# Reshaping a nanobody against an MmcQ/YjbR family protein

A tyrosine on one of the target's strands offers a binder both an aromatic ring to lie against and a hydroxyl to hydrogen-bond with. Around it are a second tyrosine, several aliphatic side chains and scattered charges. The target is an MmcQ/YjbR family DNA-binding protein from Bacteroidota, possibly a single domain of it, and the binder is a 114-residue nanobody.

Target sequence: MSSNDNFRQIALSFAETTEVPHFEKHAFRSNKKIFATLIEESGLGVALLSQAEQYIFCKTDEKNIYPVPNKWGLKGATYLIVKNISKKLLKEILETAYQLSLQPAPAKSK

Starting nanobody: DVQLQESGGGLVQAGGSLRLSCAASGSILDFDVLGWWRQAPGKEREFVARIIGGRNIELADSVKGRFTISIDSAENTLALQMNRLKPEDTAVYYCFAQGMGNYWGQGTQVTVSS

Here is the predicted structure of the unmutated complex.
Amino acid sequence: MSSNDNFRQIALSFAETTEVPHFEKHAFRSNKKIFATLIEESGLGVALLSQAEQYIFCKTDEKNIYPVPNKWGLKGATYLIVKNISKKLLKEILETAYQLSLQPAPAKSK
Amino acid sequence: DVQLQESGGGLVQAGGSLRLSCAASGSILDFDVLGWWRQAPGKEREFVARIIGGRNIELADSVKGRFTISIDSAENTLALQMNRLKPEDTAVYYCFAQGMGNYWGQGTQVTVSS
Repeated sequence: MSSNDNFRQIALSFAETTEVPHFEKHAFRSNKKIFATLIEESGLGVALLSQAEQYIFCKTDEKNIYPVPNKWGLKGATYLIVKNISKKLLKEILETAYQLSLQPAPAKSK
Repeated sequence: DVQLQESGGGLVQAGGSLRLSCAASGSILDFDVLGWWRQAPGKEREFVARIIGGRNIELADSVKGRFTISIDSAENTLALQMNRLKPEDTAVYYCFAQGMGNYWGQGTQVTVSS
């Protein structure tokens, strides 16, 4: 089973999670929020984490788990080189992103 | 919309070098995948090199050891350094960027004479 298949199966195993097209990516949504995306051809995932969770996971494997280098990365969006991350760690990361998506949306700033 | 513009193509003798650049209309760091494809006359477009997530480099077997791909953040460009060029490297080279969508440049001709 490919590493992309592992990513997809893990993401879809979470309650009320659906896979939707999101431009040229596959997006995984729960509670009206996208919590992860996958570009299958490149094996590149993104998990939407809090800043604290991003820091912790990045420290486990800085080569394969690192912030997106833009404003979304500053807020917790994190690149995953899926083929180089163990299935166990991938599940921990994706479950963490999923749990964050269950939180109520914060009030919009001005 | 995103605009990609290649430069640096031209005619070079076998064994020579060229450096291609690709300028983007927006921040090049906003793209998830950046790369170079090429198309020789009568052939399908083929993969040459890409950078995935700004860090992970993949090269086609035919160019490993000769070509280097890099991002120049200061110039906001994607570069392809091509060394020890061979006649079979003759092609139109296309810049590719993937983010909110897939974007291609117009292409730049590289011709390697023996």

All structures and binding effects here come from assessing computer-modelled interfaces, and none is measured. Residues are numbered sequentially along each chain, without an antibody numbering scheme. Each design is built on the incumbent, the best design so far, and compared with it.

## 1. R50Y/N102K

The modelled interface after R50Y/N102K is less stable, so the starting nanobody remains the incumbent. In CDR2, R50 brushes the target's helical residues E41 and S42, whereas tyrosine finds no lasting contact. In CDR3, K102 rests against target E24 as the asparagine did and adds a salt bridge to target E41. A new charge pair does not guarantee a better design, although the two replacements cannot be judged separately here.

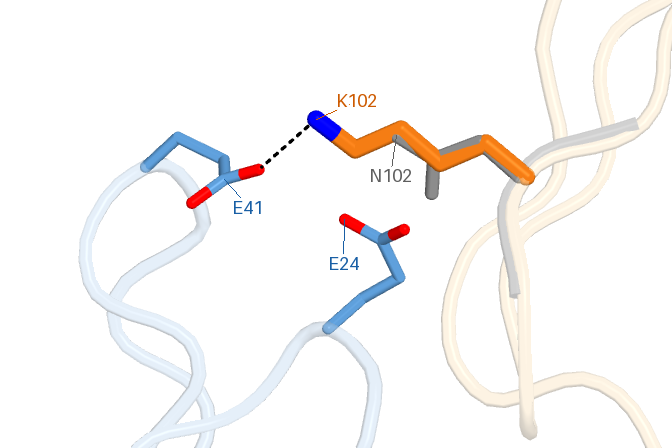
N102K is shown with the old side chain in gray, the new one in orange and target E24 and E41 in blue. Only one of the repeated predictions is pictured each time, with dashes for its possible hydrogen bonds; the text follows the consensus of the predictions, so the two can differ.

## 2. N56Y/M100L

According to the prediction, N56Y/M100L binds about as well as the incumbent, and it is not carried forward. CDR2 position 56 trades its contact with target I81 for packing and a hydrogen bond with target K83. In CDR3, leucine lies against target F23 just as methionine did. One exchanged contact and one conservative hydrophobic swap may amount to little net change.

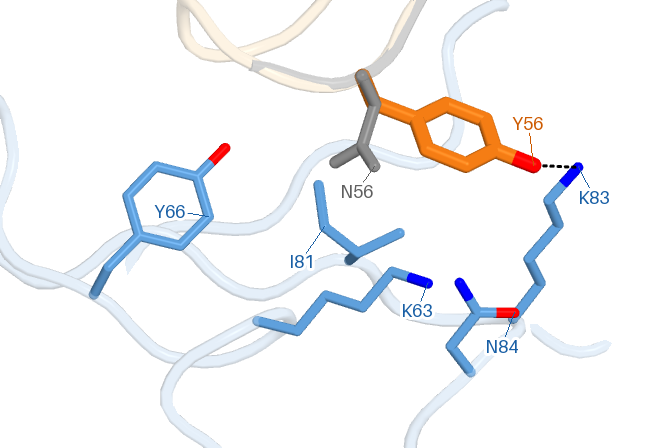
N56Y is shown with target K63, Y66, I81, K83 and N84.

## 3. I52E/E58S

If you make I52E/E58S, predicted binding drops sharply, and the incumbent stays. In CDR2, I52 sits against target S42 and L44, while E58 only grazes target K83. The variant cannot be placed reliably, so its contacts are unknown. Putting a carboxylate against leucine is a likely cost, though removing a negative charge near the target's lysine could also contribute.

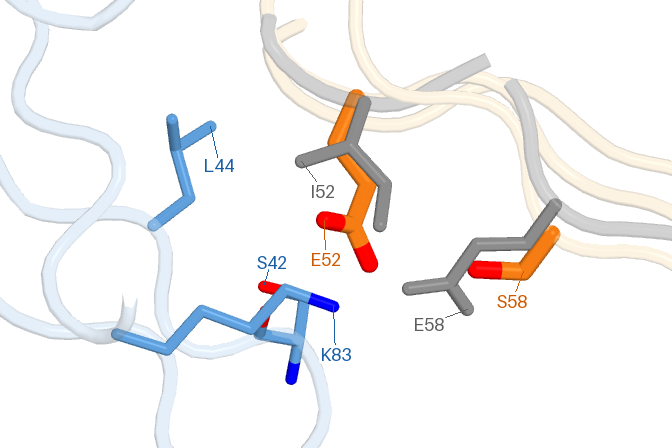
I52E/E58S is shown with target S42, L44 and K83.

## 4. G101T

After G101T, the computed interface is about as stable as before, so glycine is kept. This CDR3 glycine has only a glancing contact with target E24, and threonine leans on the neighbouring F23 in the same target loop. The added contact brings no evident benefit.

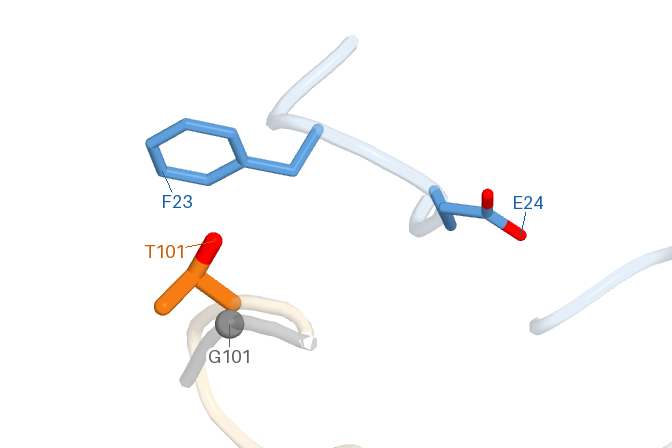
G101T is shown beside target F23 and E24.

## 5. R55F

The R55F variant is predicted to bind far worse than the incumbent and is set aside. R55, in CDR2, lies along target Y66 and hydrogen-bonds to the backbone of target E62. With phenylalanine, no dependable binding arrangement emerges. A phenyl ring could in principle pack against tyrosine, but it cannot supply that hydrogen bond, which suggests that arginine's polar tip matters.

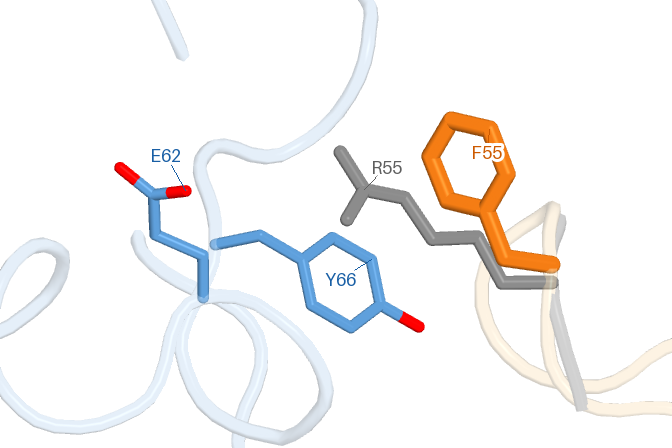
R55F is shown with target E62 and Y66.

## 6. R50L

Make R50L, and expected binding falls steeply, leaving the incumbent in place. Arginine makes only light contact with target E41 and S42, yet the leucine variant has no convincing position on the target. Those contacts do not explain so large a loss. One possibility is that the positive charge of R50 complements the target's nearby glutamate, which neither leucine nor the earlier tyrosine can do.

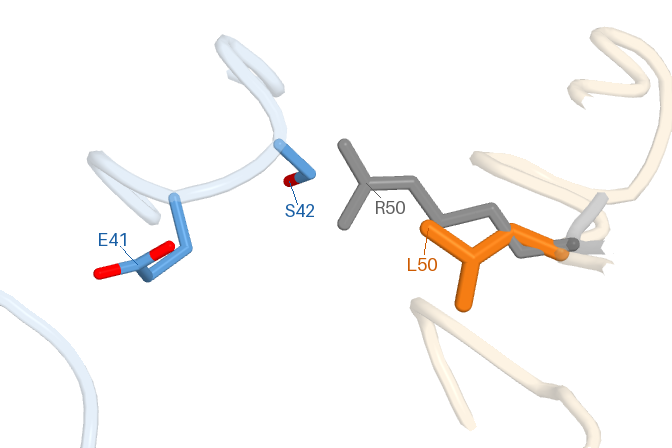
R50L is shown with target E41 and S42.

## 7. D32W/R50S

The modelled interface after D32W/R50S is much less stable, and neither replacement is kept. D32, in CDR1, forms a salt bridge with target K25, hydrogen-bonds to target Y79, and fits against that tyrosine and target I39. The variant yields no trustworthy complex. Tryptophan removes the charge and adds considerable bulk, but R50 is already known to be sensitive, so the loss cannot be assigned to D32W alone.

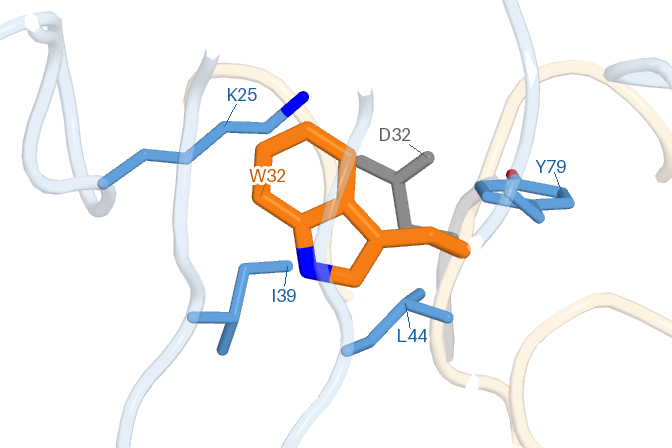
D32W, with the variant laid onto the earlier design's pose, is shown with target K25, I39, L44 and Y79.

## 8. G53D/Q98L

According to the prediction, G53D/Q98L binds far worse than the incumbent and is dropped. G53, in CDR2, makes a backbone hydrogen bond with target Y66, and Q98, in CDR3, rests on target I39. The variant's placement is too uncertain to read contacts from. Aspartate may be poorly accommodated among the target's nearby aromatic and aliphatic residues, though Q98L could share the responsibility.

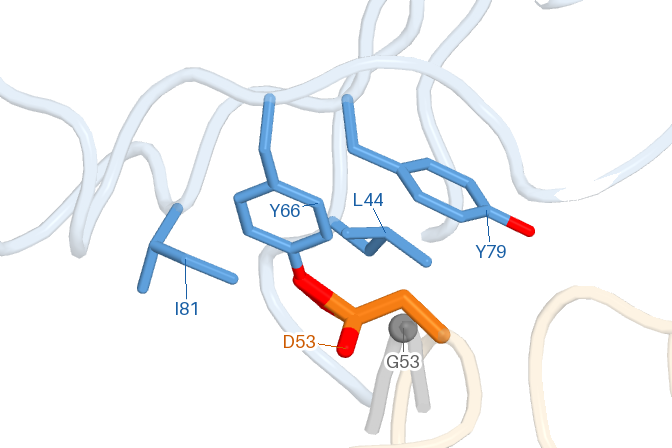
G53D is shown with target L44, Y66, Y79 and I81.

## 9. N56V

If you make N56V, predicted binding goes up, and this design becomes the incumbent. Both asparagine and valine at this CDR2 position contact I81 on a target strand. Since the partner is unchanged, the gain probably comes from chemistry: valine meets isoleucine with a nonpolar surface and has no amide to draw out of water. The larger tyrosine in design 2 reached target K83 instead.

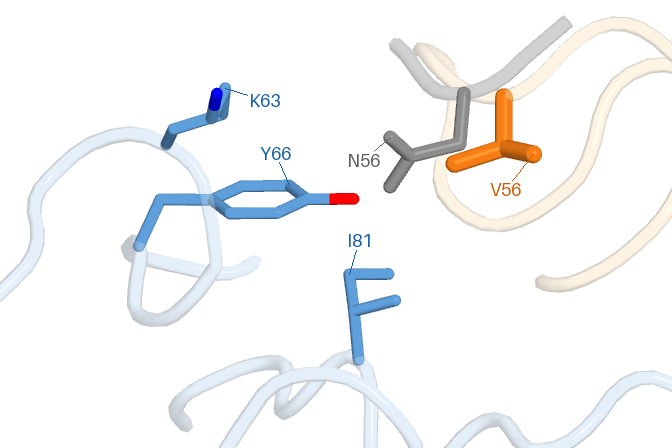
N56V is shown with target K63, Y66 and I81.

## 10. F31L/G54F

After F31L/G54F, the computed interface is more stable, and both replacements join N56V in the incumbent. CDR1 position 31 only skims target Y79, whether it holds phenylalanine or leucine. In CDR2, G54 has no consistent partner, while F54 settles against target P69 and Y79. Aromatic rings pair well with proline and tyrosine, making G54F the likelier contributor, but this design does not isolate it.

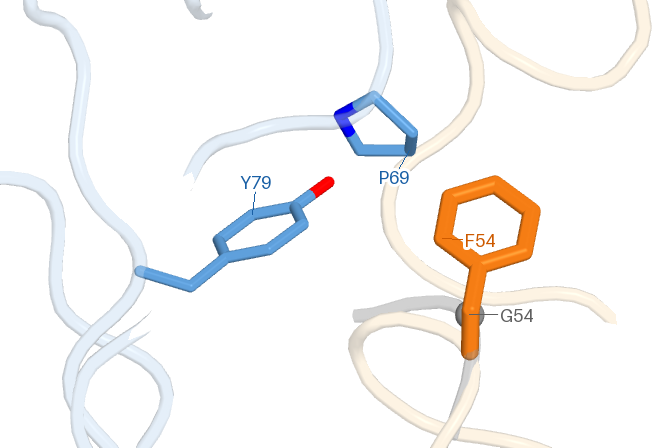
G54F is shown with target P69 and Y79.

## 11. D32G/R55F

The D32G/R55F variant is predicted to bind far worse than the incumbent and is discarded. Glycine removes the carboxylate that engages target K25 and Y79, and phenylalanine removes the group that bonds to the backbone of target E62. No reliable complex results. Because R55F was very damaging alone, this pair says little about the separate cost of losing D32.

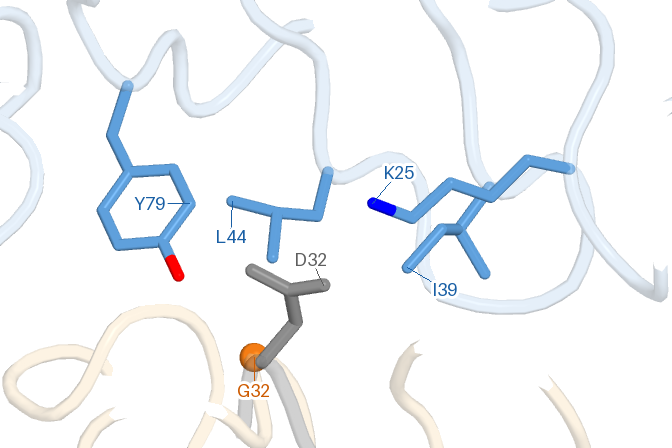
D32G is shown with target K25, I39, L44 and Y79.

## 12. L29E

Make L29E, and expected binding goes down, so the incumbent holds. Leucine and glutamate at this CDR1 position both make only marginal contact with the target loop at P69 and N70. The visible difference lies elsewhere, as binder F54 loses its contact with target Y79. The new charge may unsettle the adjacent nonpolar packing, a reason to inspect neighbours as well as the replaced residue.

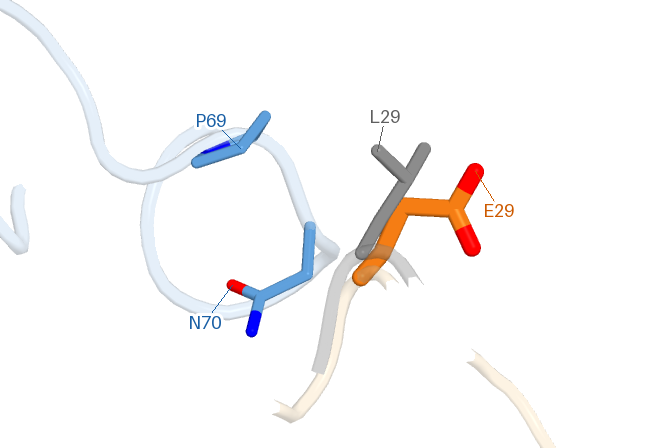
L29E is shown beside target P69 and N70.

## 13. G53L

The modelled interface after G53L is much less stable, and the replacement is not kept. Glycine sits close enough to target Y66 for a backbone hydrogen bond, whereas the leucine variant cannot be positioned with confidence. Leucine's chemistry should suit these largely hydrophobic surroundings, so size is the more likely problem. Crowding could also apply to the aspartate in design 8.

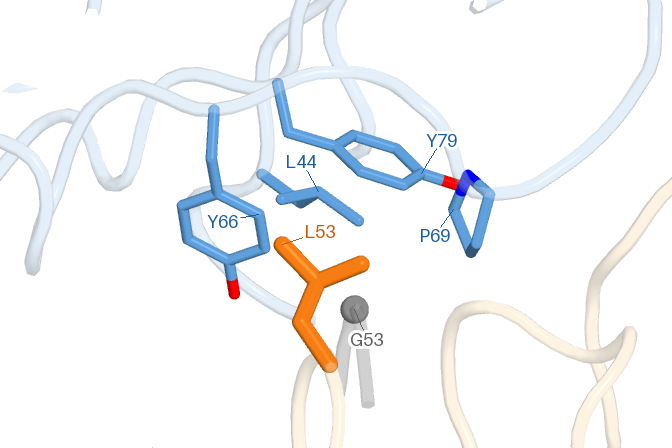
G53L is shown with target L44, Y66, P69 and Y79.

## 14. L29F/G53A

According to the prediction, L29F/G53A binds better than the incumbent and takes its place. Where L29 hardly reached the target loop, F29 lies against P69 and makes a backbone hydrogen bond with N70. Binder A53 retains the backbone hydrogen bond with target Y66 and nestles among target L44, Y66 and Y79.

A methyl group plausibly fills a space too tight for leucine or aspartate, although either replacement could account for the gain. The improvement comes even as binder D32 and Q98 lose contact with target I39.

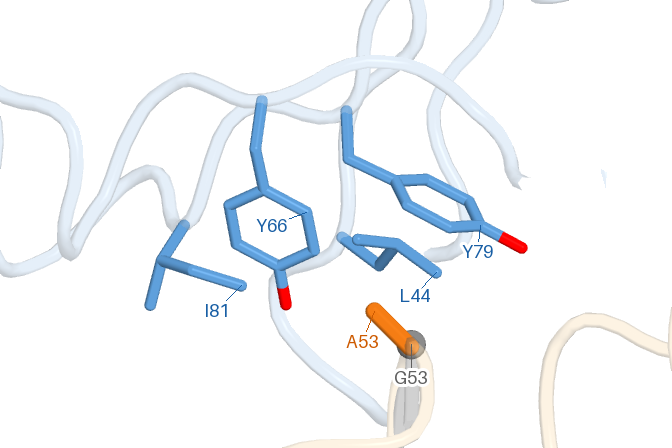
G53A is shown with target L44, Y66, Y79 and I81.

## 15. R55L/N102Y

If you make R55L/N102Y, predicted binding falls sharply, and the incumbent is unchanged. L55 still contacts target Y66 but lacks arginine's hydrogen bond to the E62 backbone. Y102 presses against target E24, where asparagine only brushed F23 and E24.

The nanobody also shifts, and CDR3 loses hydrogen bonds from Q98 to target E24 and, through backbone groups, from G99 to target K25 and M100 to target H22. This fits a role for arginine's polar tip in holding the pose, but N102Y may itself disturb CDR3.

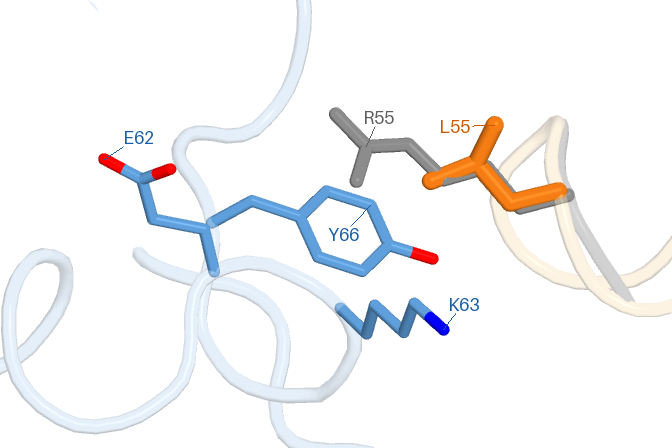
R55L is shown with target E62, K63 and Y66.

## 16. F54G

After F54G, the computed interface is less stable, so phenylalanine stays. Returning to glycine removes the packing against target P69 and Y79. Hydrogen bonds from binder F29, Q98 and G99 to target N70, E24 and K25, respectively, also disappear. Binder Q98, M100 and N102 pick up contacts with target I39, F23 and E24, but these evidently do not compensate. This single reversal supports a contribution from F54 itself, which design 10 could only suggest.

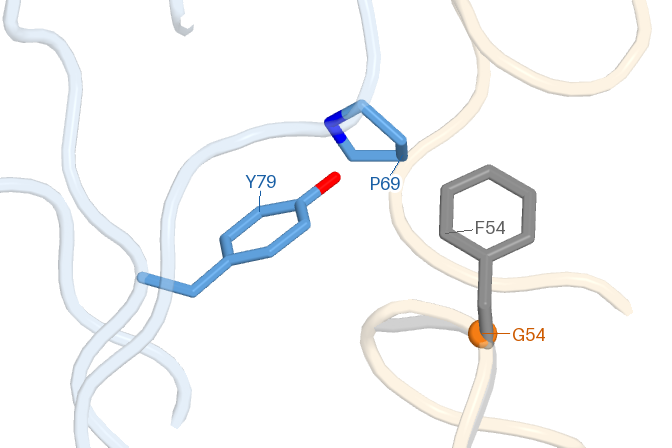
F54G is shown with target P69 and Y79.

## The final design

The best design overall is design 14, which carries L29F/F31L/G53A/G54F/N56V. It is predicted to bind far better than the starting nanobody, and its interface is modelled with confidence.

Final nanobody: DVQLQESGGGLVQAGGSLRLSCAASGSIFDLDVLGWWRQAPGKEREFVARIIAFRVIELADSVKGRFTISIDSAENTLALQMNRLKPEDTAVYYCFAQGMGNYWGQGTQVTVSS

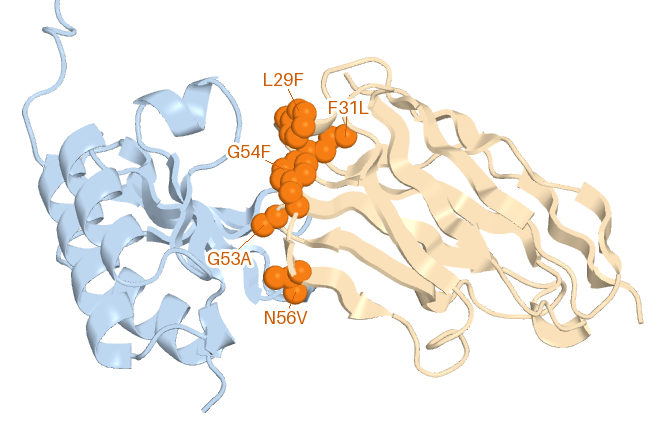
The whole final complex is shown with the target in pale blue, the binder in pale orange and the side chains that differ from the start as orange spheres.

## What this target wants from a binder

The predictions favor a closely fitted, mostly nonpolar CDR2 over the target's strands and the adjoining P69 loop. That means isoleucine at 52 against target S42 and L44, a very small residue such as alanine at 53, an aromatic ring at 54 against target P69 and Y79, and valine at 56 against target I81. In CDR1, F29 extends the packing on that proline, though it was tested only alongside G53A.

They also favor keeping the surrounding polar contacts. Binder R55 and R50 hydrogen-bond to the target backbone at E62 and E41 in the final model, and a lone hydrophobic replacement at either is very costly. Binder D32 pairs with target K25 and Y79 and looks worth preserving, although it was never replaced alone. Further hydrogen bonds link binder D30 to target N70, and CDR3 residues 98 to 100 to target E24, K25 and H22.

The predictions argue against removing either arginine, putting a residue as large as leucine at 53, or placing an acid at 29 and probably at 52 or 53. Added contacts at 101 and 102 come with no predicted gain in these designs.